# A nanobody against a CopG-family ribbon-helix-helix protein

The starting design is a nanobody lying across the helices of a CopG-family ribbon-helix-helix protein from the Rhizobium/Agrobacterium group.

Target sequence: MTIELDITPDLAARIDALAARAGVSRSRIIQDALEQGHSIAWQEHFIGKVKAAIEAADRGDFASEAEIDRVLNKYRPG

Starting nanobody: QVQLVESGGGLVQVGGSLRLSCVVSGSTLFALYLGWYRQAPGKRREMVADIFFTGSTDYAGSVKGRFTISRDNAKKTSYLQMNNVKPEDTGVYYCRLGRSSDYWGQGTQVTVSS

Modelled complex:
């Protein structure tokens, strides 16, 4: 089923940017926000931390794999 | 070099359980998104379950309540726990990093026998 949303251009761009950064659809971003309560602002903040840890790990930094685990565990709802 | 290796497939009886594993090497992209997909003969590959960077999970309607996806970041491994399996669960199961990436595993065969 498809639902149509009338949202601001700025919010639409933020959702598009999140989807691109995470490699998922716009619907997955919105579904997470609506079903899990992860606001767009919260997702933007959290993905930033995850992406930073990924970039460090991709450079061969051992501590960054542990940092990814810590980030995912610290902010994940229980 | 990014590699995904699925394992744990095999023959399982209807109503039984099976646990699949996907080990990711060469990348930490699994932390953003990891999805499990399956393909039955003559059908398109379909999403079964995924796990998002927020920790949330999603499931295809046909497996909801029966399958559980999880992730162990220390082992760079995702698990797909398949319970109460049905004949329609037969197929090759693949893991995938992100929807926009081309990183797929080689697949592991699951065959549900009556």
């Amino acid at each position: 089923m498809t639902i149509e949303l009338d949202i601001t251009p700025d919010l639409a761009a933020r959702i598009d940017a999140l989807a691109a950064r995470a490699g998922v659809s716009r619907s997955r971003i919105i579904q997470d926000a609506l079903e899990q309560g992860h606001s767009i602002a919260w997702q933007e903040h959290f993905i930033g931390k995850v992406k930073a840890a990924i970039e460090a790990a991709d450079r061969g930094d051992f501590a960054s794999e542990a940092e990814i685990d810590r980030v995912l565990n610290k902010y994940r709802p229980g | 070099q990014v590699q995904l290796v699925e394992s744990g497939g095999g023959l399982v009886q209807v109503g039984g359980s099976l646990r699949l594993s996907c080990v990711v090497s060469g990348s930490t992209l699994f932390a953003l998104y990891l999805g499990w997909y399956r393909q039955a003969p003559g059908k398109r590959r379909e999403m079964v379950a995924d796990i998002f960077f927020t920790g949330s999970t999603d499931y295809a309607g046909s497996v909801k309540g029966r399958f559980t996806i999880s992730r162990d970041n220390a082992k760079k491994t995702s698990y797909l726990q398949m319970n109460n399996v049905k004949p329609e669960d037969t197929g090759v199961y693949y893991c995938r990093l992100g929807r926009s990436s081309d990183y797929w595993g080689q697949g592991t065969q699951v065959t549900v026998s009556s």

Numbering is sequential along each chain. CDR1 rests against target Ile47, Val50, Ile54 and Ile68, CDR2 reaches from target Ala22 to Ile47, and CDR3 meets target Gly23 and Val24. All structures and effects here come from computer prediction, and none has been confirmed by experiment.

Each mutant is built on and compared with the reference, the best design so far. Mutations always refer to the nanobody.

## CDR1 and CDR2 against the helices

T28V alters a CDR1 threonine lying against target Ile54 and Ile68. Predicted binding is weaker, and the mutant has no reliable placement. Valine is nearly the same shape, so the missing hydroxyl may matter, although the contacts do not show why.

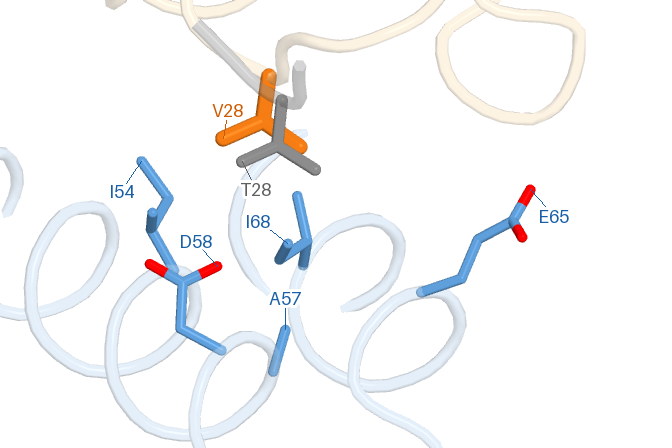
T28V near target Ile54 and Ile68, with the old side chain gray, the new one orange and target residues blue. The close-ups each come from a single predicted structure, whose polar contacts are dashed; the text counts only contacts that most of the models share.

L29F changes a CDR1 leucine grazing target Ile54, while F52K replaces a CDR2 ring touching target Ala22, Val24, Arg28, Ile29 and Asp32. The pair weakens predicted binding and leaves the pose uncertain. Lysine may suit this partly nonpolar patch poorly, but either mutation could be responsible.

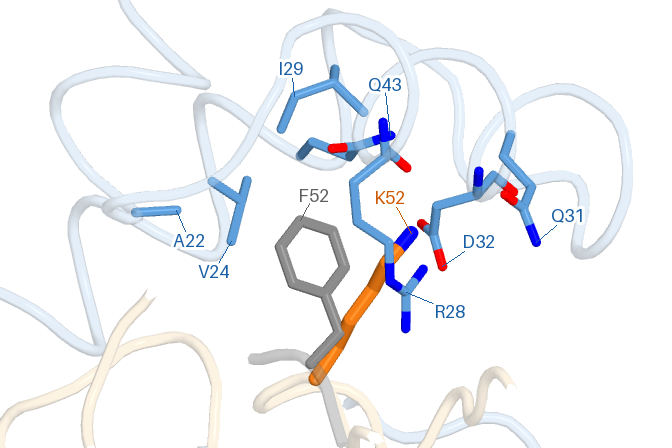
F52K, overlaid on the reference pose, near target Val24, Arg28 and Asp32.

F52L replaces the same ring, and D58N alters a CDR2 aspartate hydrogen-bonded to target Gln31. Predicted binding is stronger, making this the reference. Leu52 still touches target Val24, Arg28 and Asp32, and Asn58 keeps the hydrogen bond, though framework Asn73 loses its own to target Asp69. A smaller hydrophobic group may fit better, or removing a charge may help.

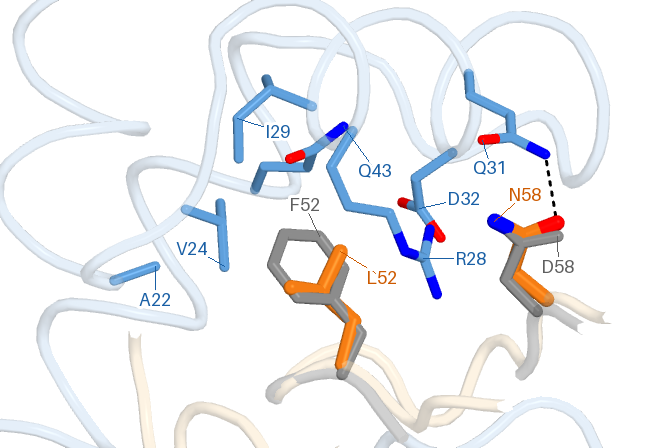
F52L and D58N beside target Val24, Arg28, Gln31 and Asp32.

L32P changes a CDR1 leucine resting on target Lys51 and Ile54. Predicted binding is much weaker, with no trustworthy pose. Proline restricts the backbone and lacks an amide hydrogen, so it may distort the loop.

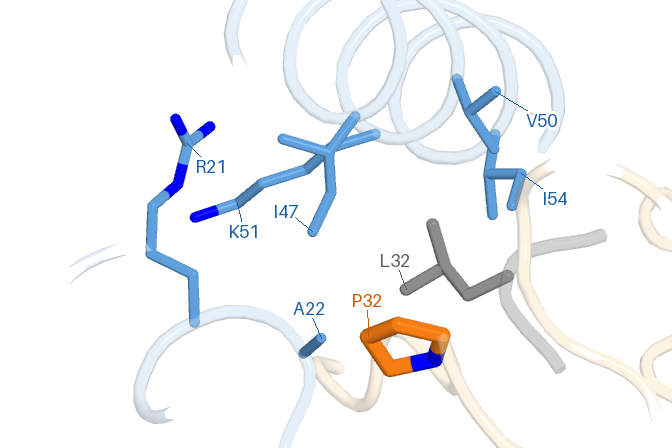
L32P near target Ile47, Val50, Lys51 and Ile54.

## CDR2 and its neighboring loops

T54N alters a threonine that hydrogen-bonds to target Asp32 and nestles against His38, Trp42 and Gln43. G55D changes the next residue, which brushes target Arg76. The mutant is predicted to bind far more weakly and cannot be placed reliably. Asparagine may miss threonine's close fit, or the turn may need glycine's flexibility.

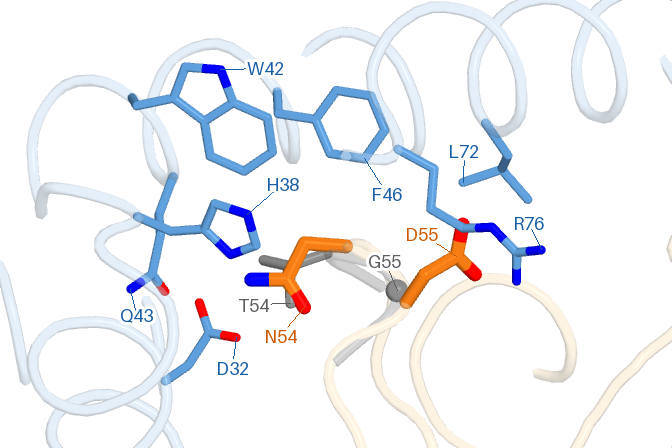
T54N and G55D, overlaid on the reference pose, near target Asp32, His38, Trp42 and Arg76.

L52H replaces the leucine against target Val24, Arg28 and Asp32, and S100L changes a CDR3 serine skimming target Gly23. Predicted binding weakens sharply, and no clear pose emerges. A polar ring may be a poor substitute for leucine, though S100L could contribute.

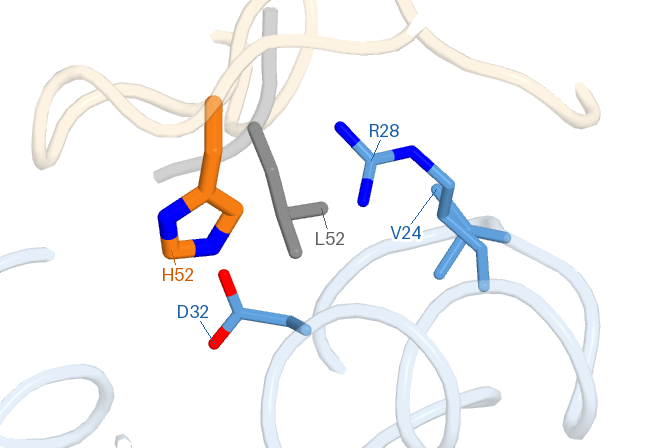
L52H, overlaid on the reference pose, beside target Val24, Arg28 and Asp32.

A31G removes a CDR1 methyl group touching target Ile54, and G55T enlarges the glycine near target Arg76. The result is weaker predicted binding. Gly31 has no lasting contact, Thr55 only grazes target Gln36 and His38, and the nanobody shifts. Its Phe53 gains target Asp32 and Trp42 but leaves Ala22, while its Leu52 leaves target Val24. Changed loop geometry may be the cause.

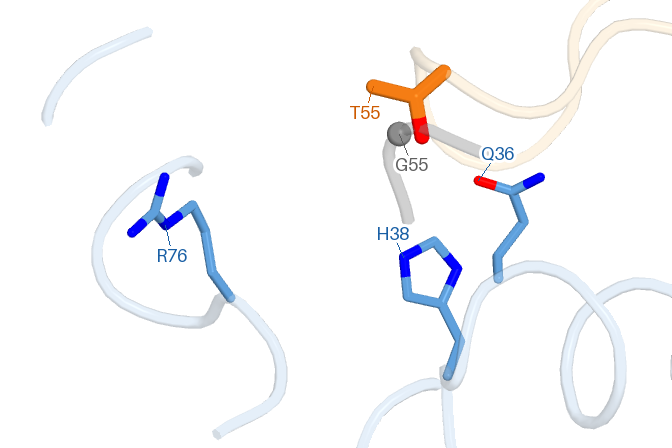
G55T near target Gln36, His38 and Arg76.

F53M replaces a ring set among target Ala22, Gln43, Phe46 and Ile47. R99H alters a CDR3 residue that touches target Ser25 and forms a backbone hydrogen bond with Gly23. Predicted binding is far weaker, without a dependable pose. Flexible methionine may fill the pocket less well, but its effect is not isolated.

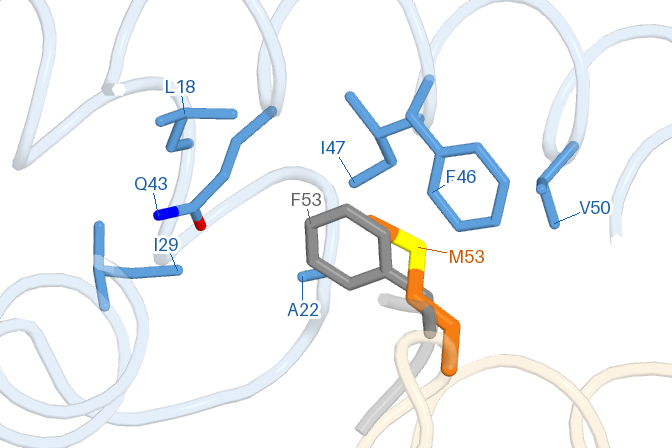
F53M among target Ala22, Gln43, Phe46 and Ile47.

L52Y and T54N together change the residues flanking target Asp32, one also touching target Val24 and the other Trp42. Much weaker predicted binding follows, and the placement is unresolved. Phenylalanine was accommodated at 52, so tyrosine's hydroxyl is a suspect, as is the recurring T54N.

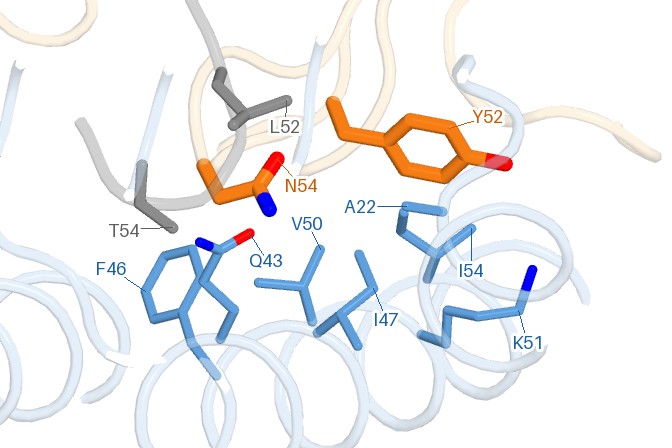
T54N and L52Y, shown with target Ala22, Gln43, Phe46 and Ile47.

## Around target Arg28, Gln31 and Asp32

S56G removes a CDR2 side chain that hydrogen-bonds to target Arg28 and Asp32 and touches Gln36. Predicted binding strengthens, and the mutant becomes the reference. Gly56 retains a backbone hydrogen bond to target Arg28, and nanobody Thr54 gains one to target His38. Glycine may let the loop settle better, outweighing the lost bonds.

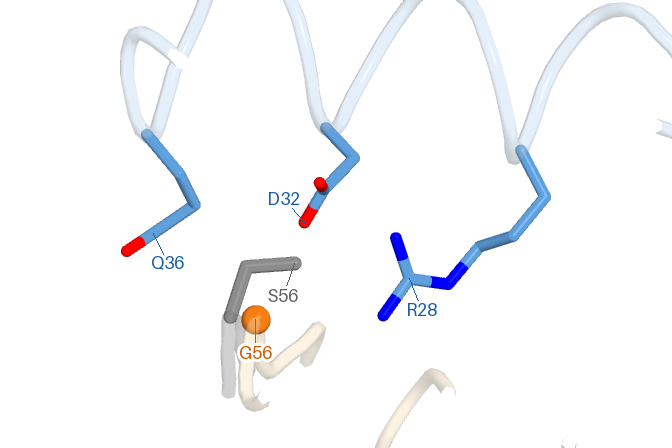
S56G beside target Arg28, Asp32 and Gln36.

D50Y replaces the CDR2 aspartate that forms a salt bridge with target Arg28. This mutation alone makes predicted binding much weaker and the pose unreliable. Lost charge pairing and added bulk are both plausible reasons.

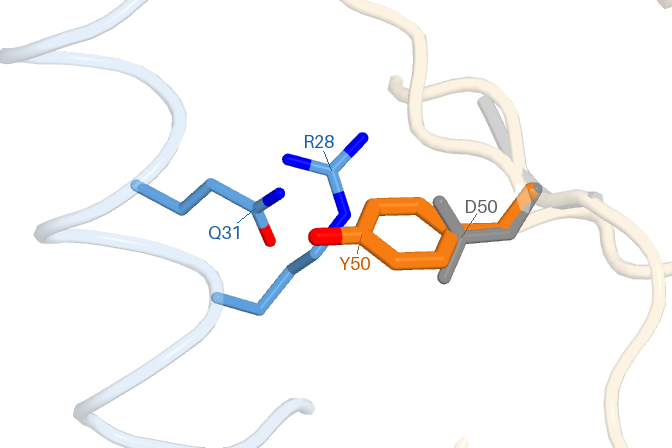
D50Y, overlaid on the reference pose, near target Arg28 and Gln31.

T28Q lengthens the residue against target Ile54, and N58T changes the hydrogen-bond partner of target Gln31. Predicted binding is essentially unchanged, so the reference stays. Gln28 still touches target Ile54, while Thr58 trades the hydrogen bond for contact with target Arg28. That bond appears dispensable, unless the two effects cancel.

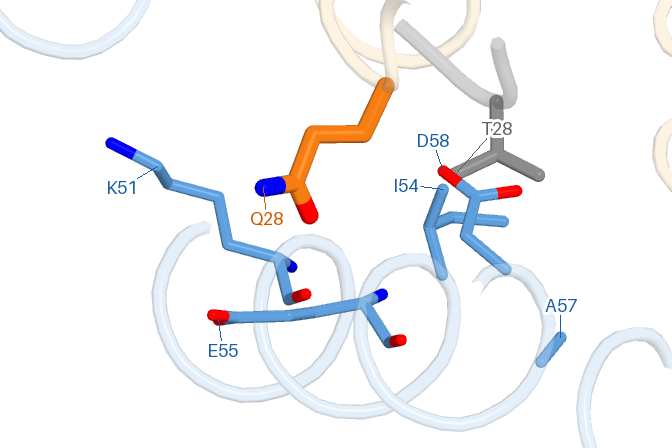
T28Q near target Ile54, Ala57 and Asp58.

Y33Q replaces a CDR1 ring on target Val24, and T54A trims the threonine hydrogen-bonded to target Asp32 and His38. Predicted binding falls far below that of the reference, with no settled pose. Alanine cannot make those side-chain bonds and glutamine offers less nonpolar surface, so both may cost something.

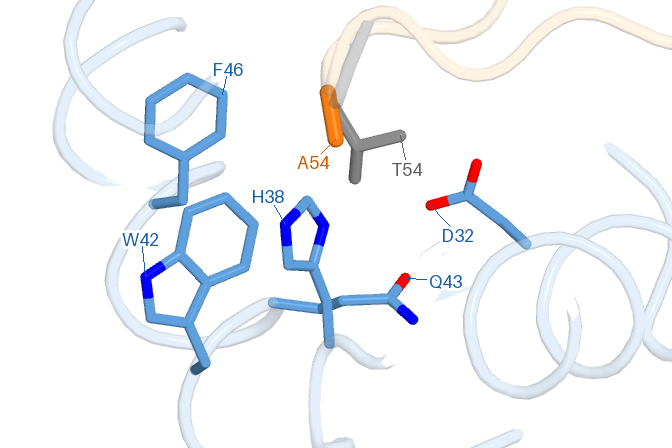
T54A near target Asp32, His38 and Trp42.

L52Q puts an amide where leucine meets target Val24, Arg28 and Asp32, while N58Q lengthens the partner of target Gln31. The mutant shows much weaker predicted binding and no credible placement. Polarity at 52 is again a possible cause.

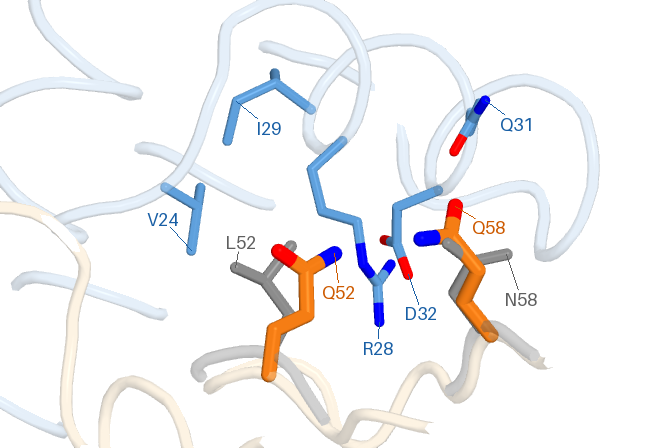
L52Q and N58Q near target Val24, Arg28, Gln31 and Asp32.

L52T and N58R change those same two contacts. Here too, predicted binding is far weaker and the pose doubtful. Threonine may cover target Val24 poorly, and the new arginine could be repelled by target Arg28.

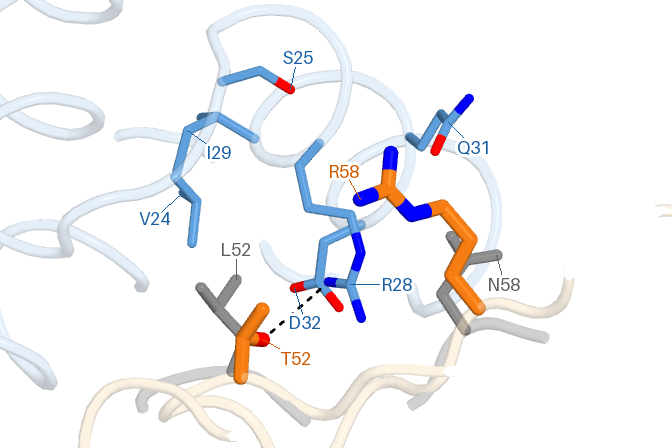
L52T and N58R near target Val24, Arg28 and Gln31.

## CDR1 and CDR3 at the rim

L29A shortens a CDR1 leucine that now has no stable contact, and G98T enlarges a CDR3 glycine grazing target Gly23. Predicted binding is stronger, and both mutations enter the reference. Thr98 meets target Ala22, while Ala29 makes no steady contact. Nanobody Ser27 gains a hydrogen bond to target Asp58, and nanobody Phe30 reaches target Ile68 and Leu72, although some contacts elsewhere are lost. The benefit may come from the new CDR3 contact or a reseated CDR1.

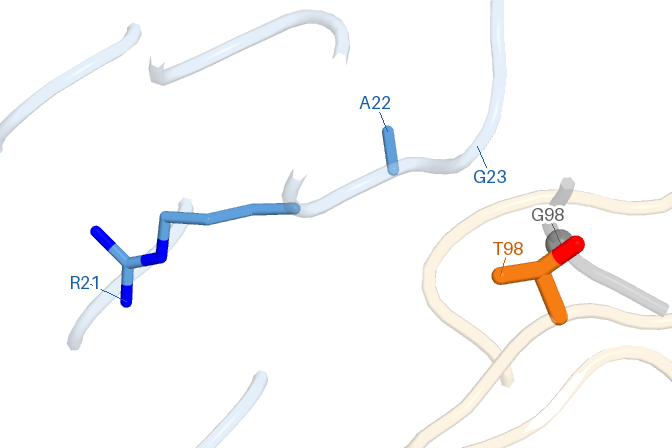
G98T near target Arg21, Ala22 and Gly23, with the previous binder overlaid on the new pose.

F30Q replaces a ring against target Glu65, Ile68, Asp69 and Leu72, and S100R extends a serine with no consistent partner. This mutant takes over as the reference, with stronger predicted binding. Gln30 touches target Ile54, Ile68 and Leu72 and hydrogen-bonds to Asp69, while Arg100 forms a salt bridge with target Asp58. Both plausibly complement this acidic surface.

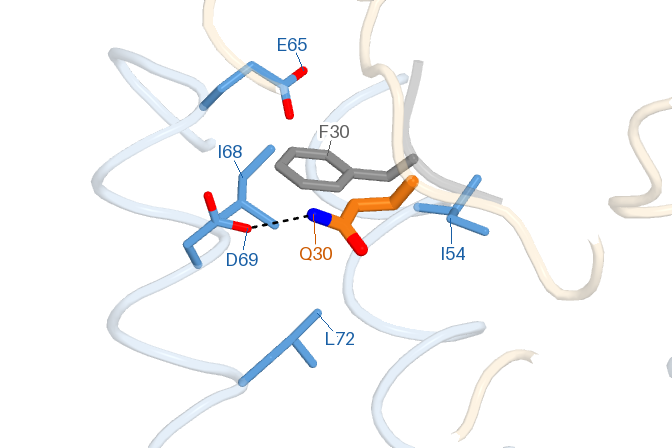
F30Q among target Ile54, Glu65, Ile68, Asp69 and Leu72.

## The CDR2 pockets and adjoining CDR1

D50Y removes the salt bridge to target Arg28, and T54Y enlarges the threonine lodged among target Asp32, His38, Trp42 and Gln43. Predicted binding is much weaker, with no convincing pose. D50Y was damaging alone, so this says little about T54Y.

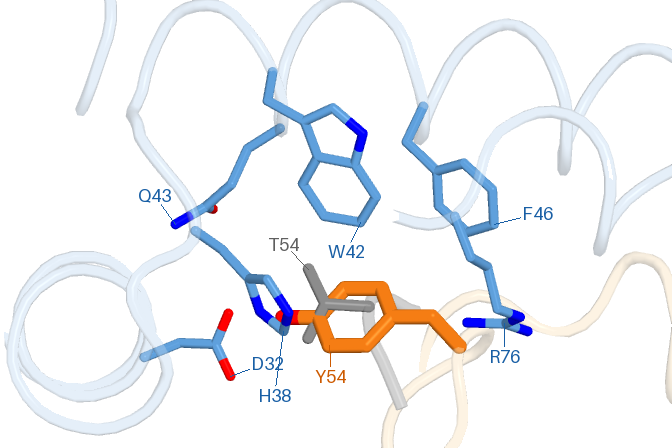
T54Y, overlaid on the reference pose, near target Asp32, His38 and Trp42.

L32I reshapes a leucine touching target Ala22, Ile47 and Val50, and F53Y adds a hydroxyl to the ring against target Ala22, Gln43 and Ile47. Predicted binding weakens. Ile32 adds target Lys51 and Ile54, and Tyr53 adds target Ile29 and a hydrogen bond to Gln43. However, nanobody Ser27 loses close contact with target Ala57 and Asp58, as does Thr98 with target Ala22. The local gains may come at the expense of the wider fit.

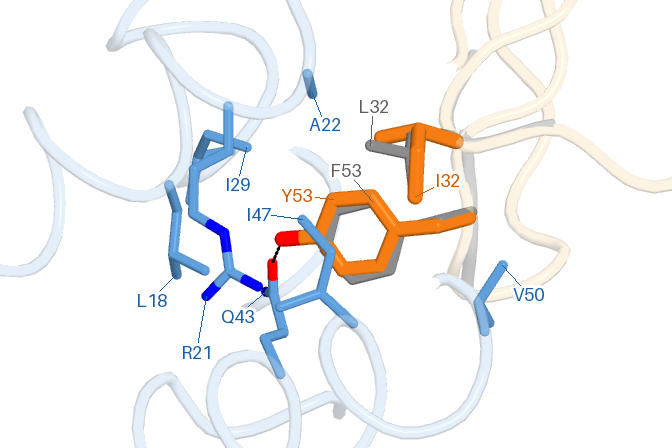
F53Y and L32I near target Ala22, Gln43, Ile47 and Val50.

## The whole interface

The best design carries L29A, F30Q, F52L, S56G, D58N, G98T and S100R. Its predicted binding is far stronger than that of the starting design, and its interface is modelled with confidence.

Final nanobody: QVQLVESGGGLVQVGGSLRLSCVVSGSTAQALYLGWYRQAPGKRREMVADILFTGGTNYAGSVKGRFTISRDNAKKTSYLQMNNVKPEDTGVYYCRLTRRSDYWGQGTQVTVSS

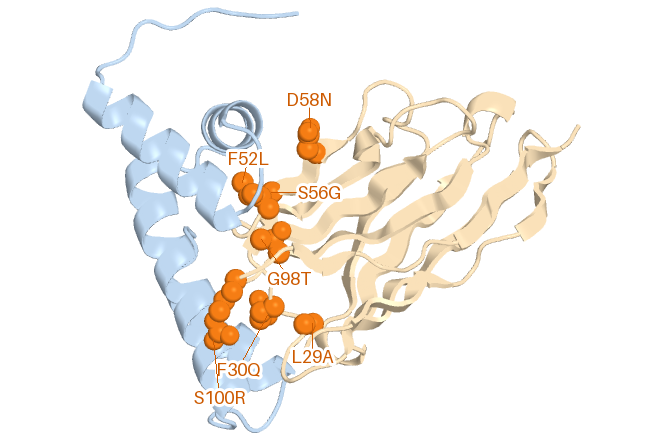
The final complex, with the target pale blue, the nanobody pale orange and side chains that differ from the start as orange spheres.

The predictions favor a CDR2 with Asp50 paired to target Arg28, a nonpolar Leu52 against target Val24, and Phe53 between target Ala22 and Ile47. They also favor a small hydroxyl-bearing Thr54 at target Asp32, followed by glycines at 55 and 56. Nanobody Leu32 and Tyr33 cover nonpolar surface. At the rim, the favored design has a small Ala29, Thr98 against target Ala22, and polar or positive partners for the target's acids: Gln30 for Asp69, and Ser27 and Arg100 for Asp58.

The clearest changes to avoid are tyrosine at 50, proline at 32 and valine at 28, each unfavorable alone. Polar residues at 52 and replacements at 53, 54 and 55 also fare poorly, though only ever tried alongside another mutation.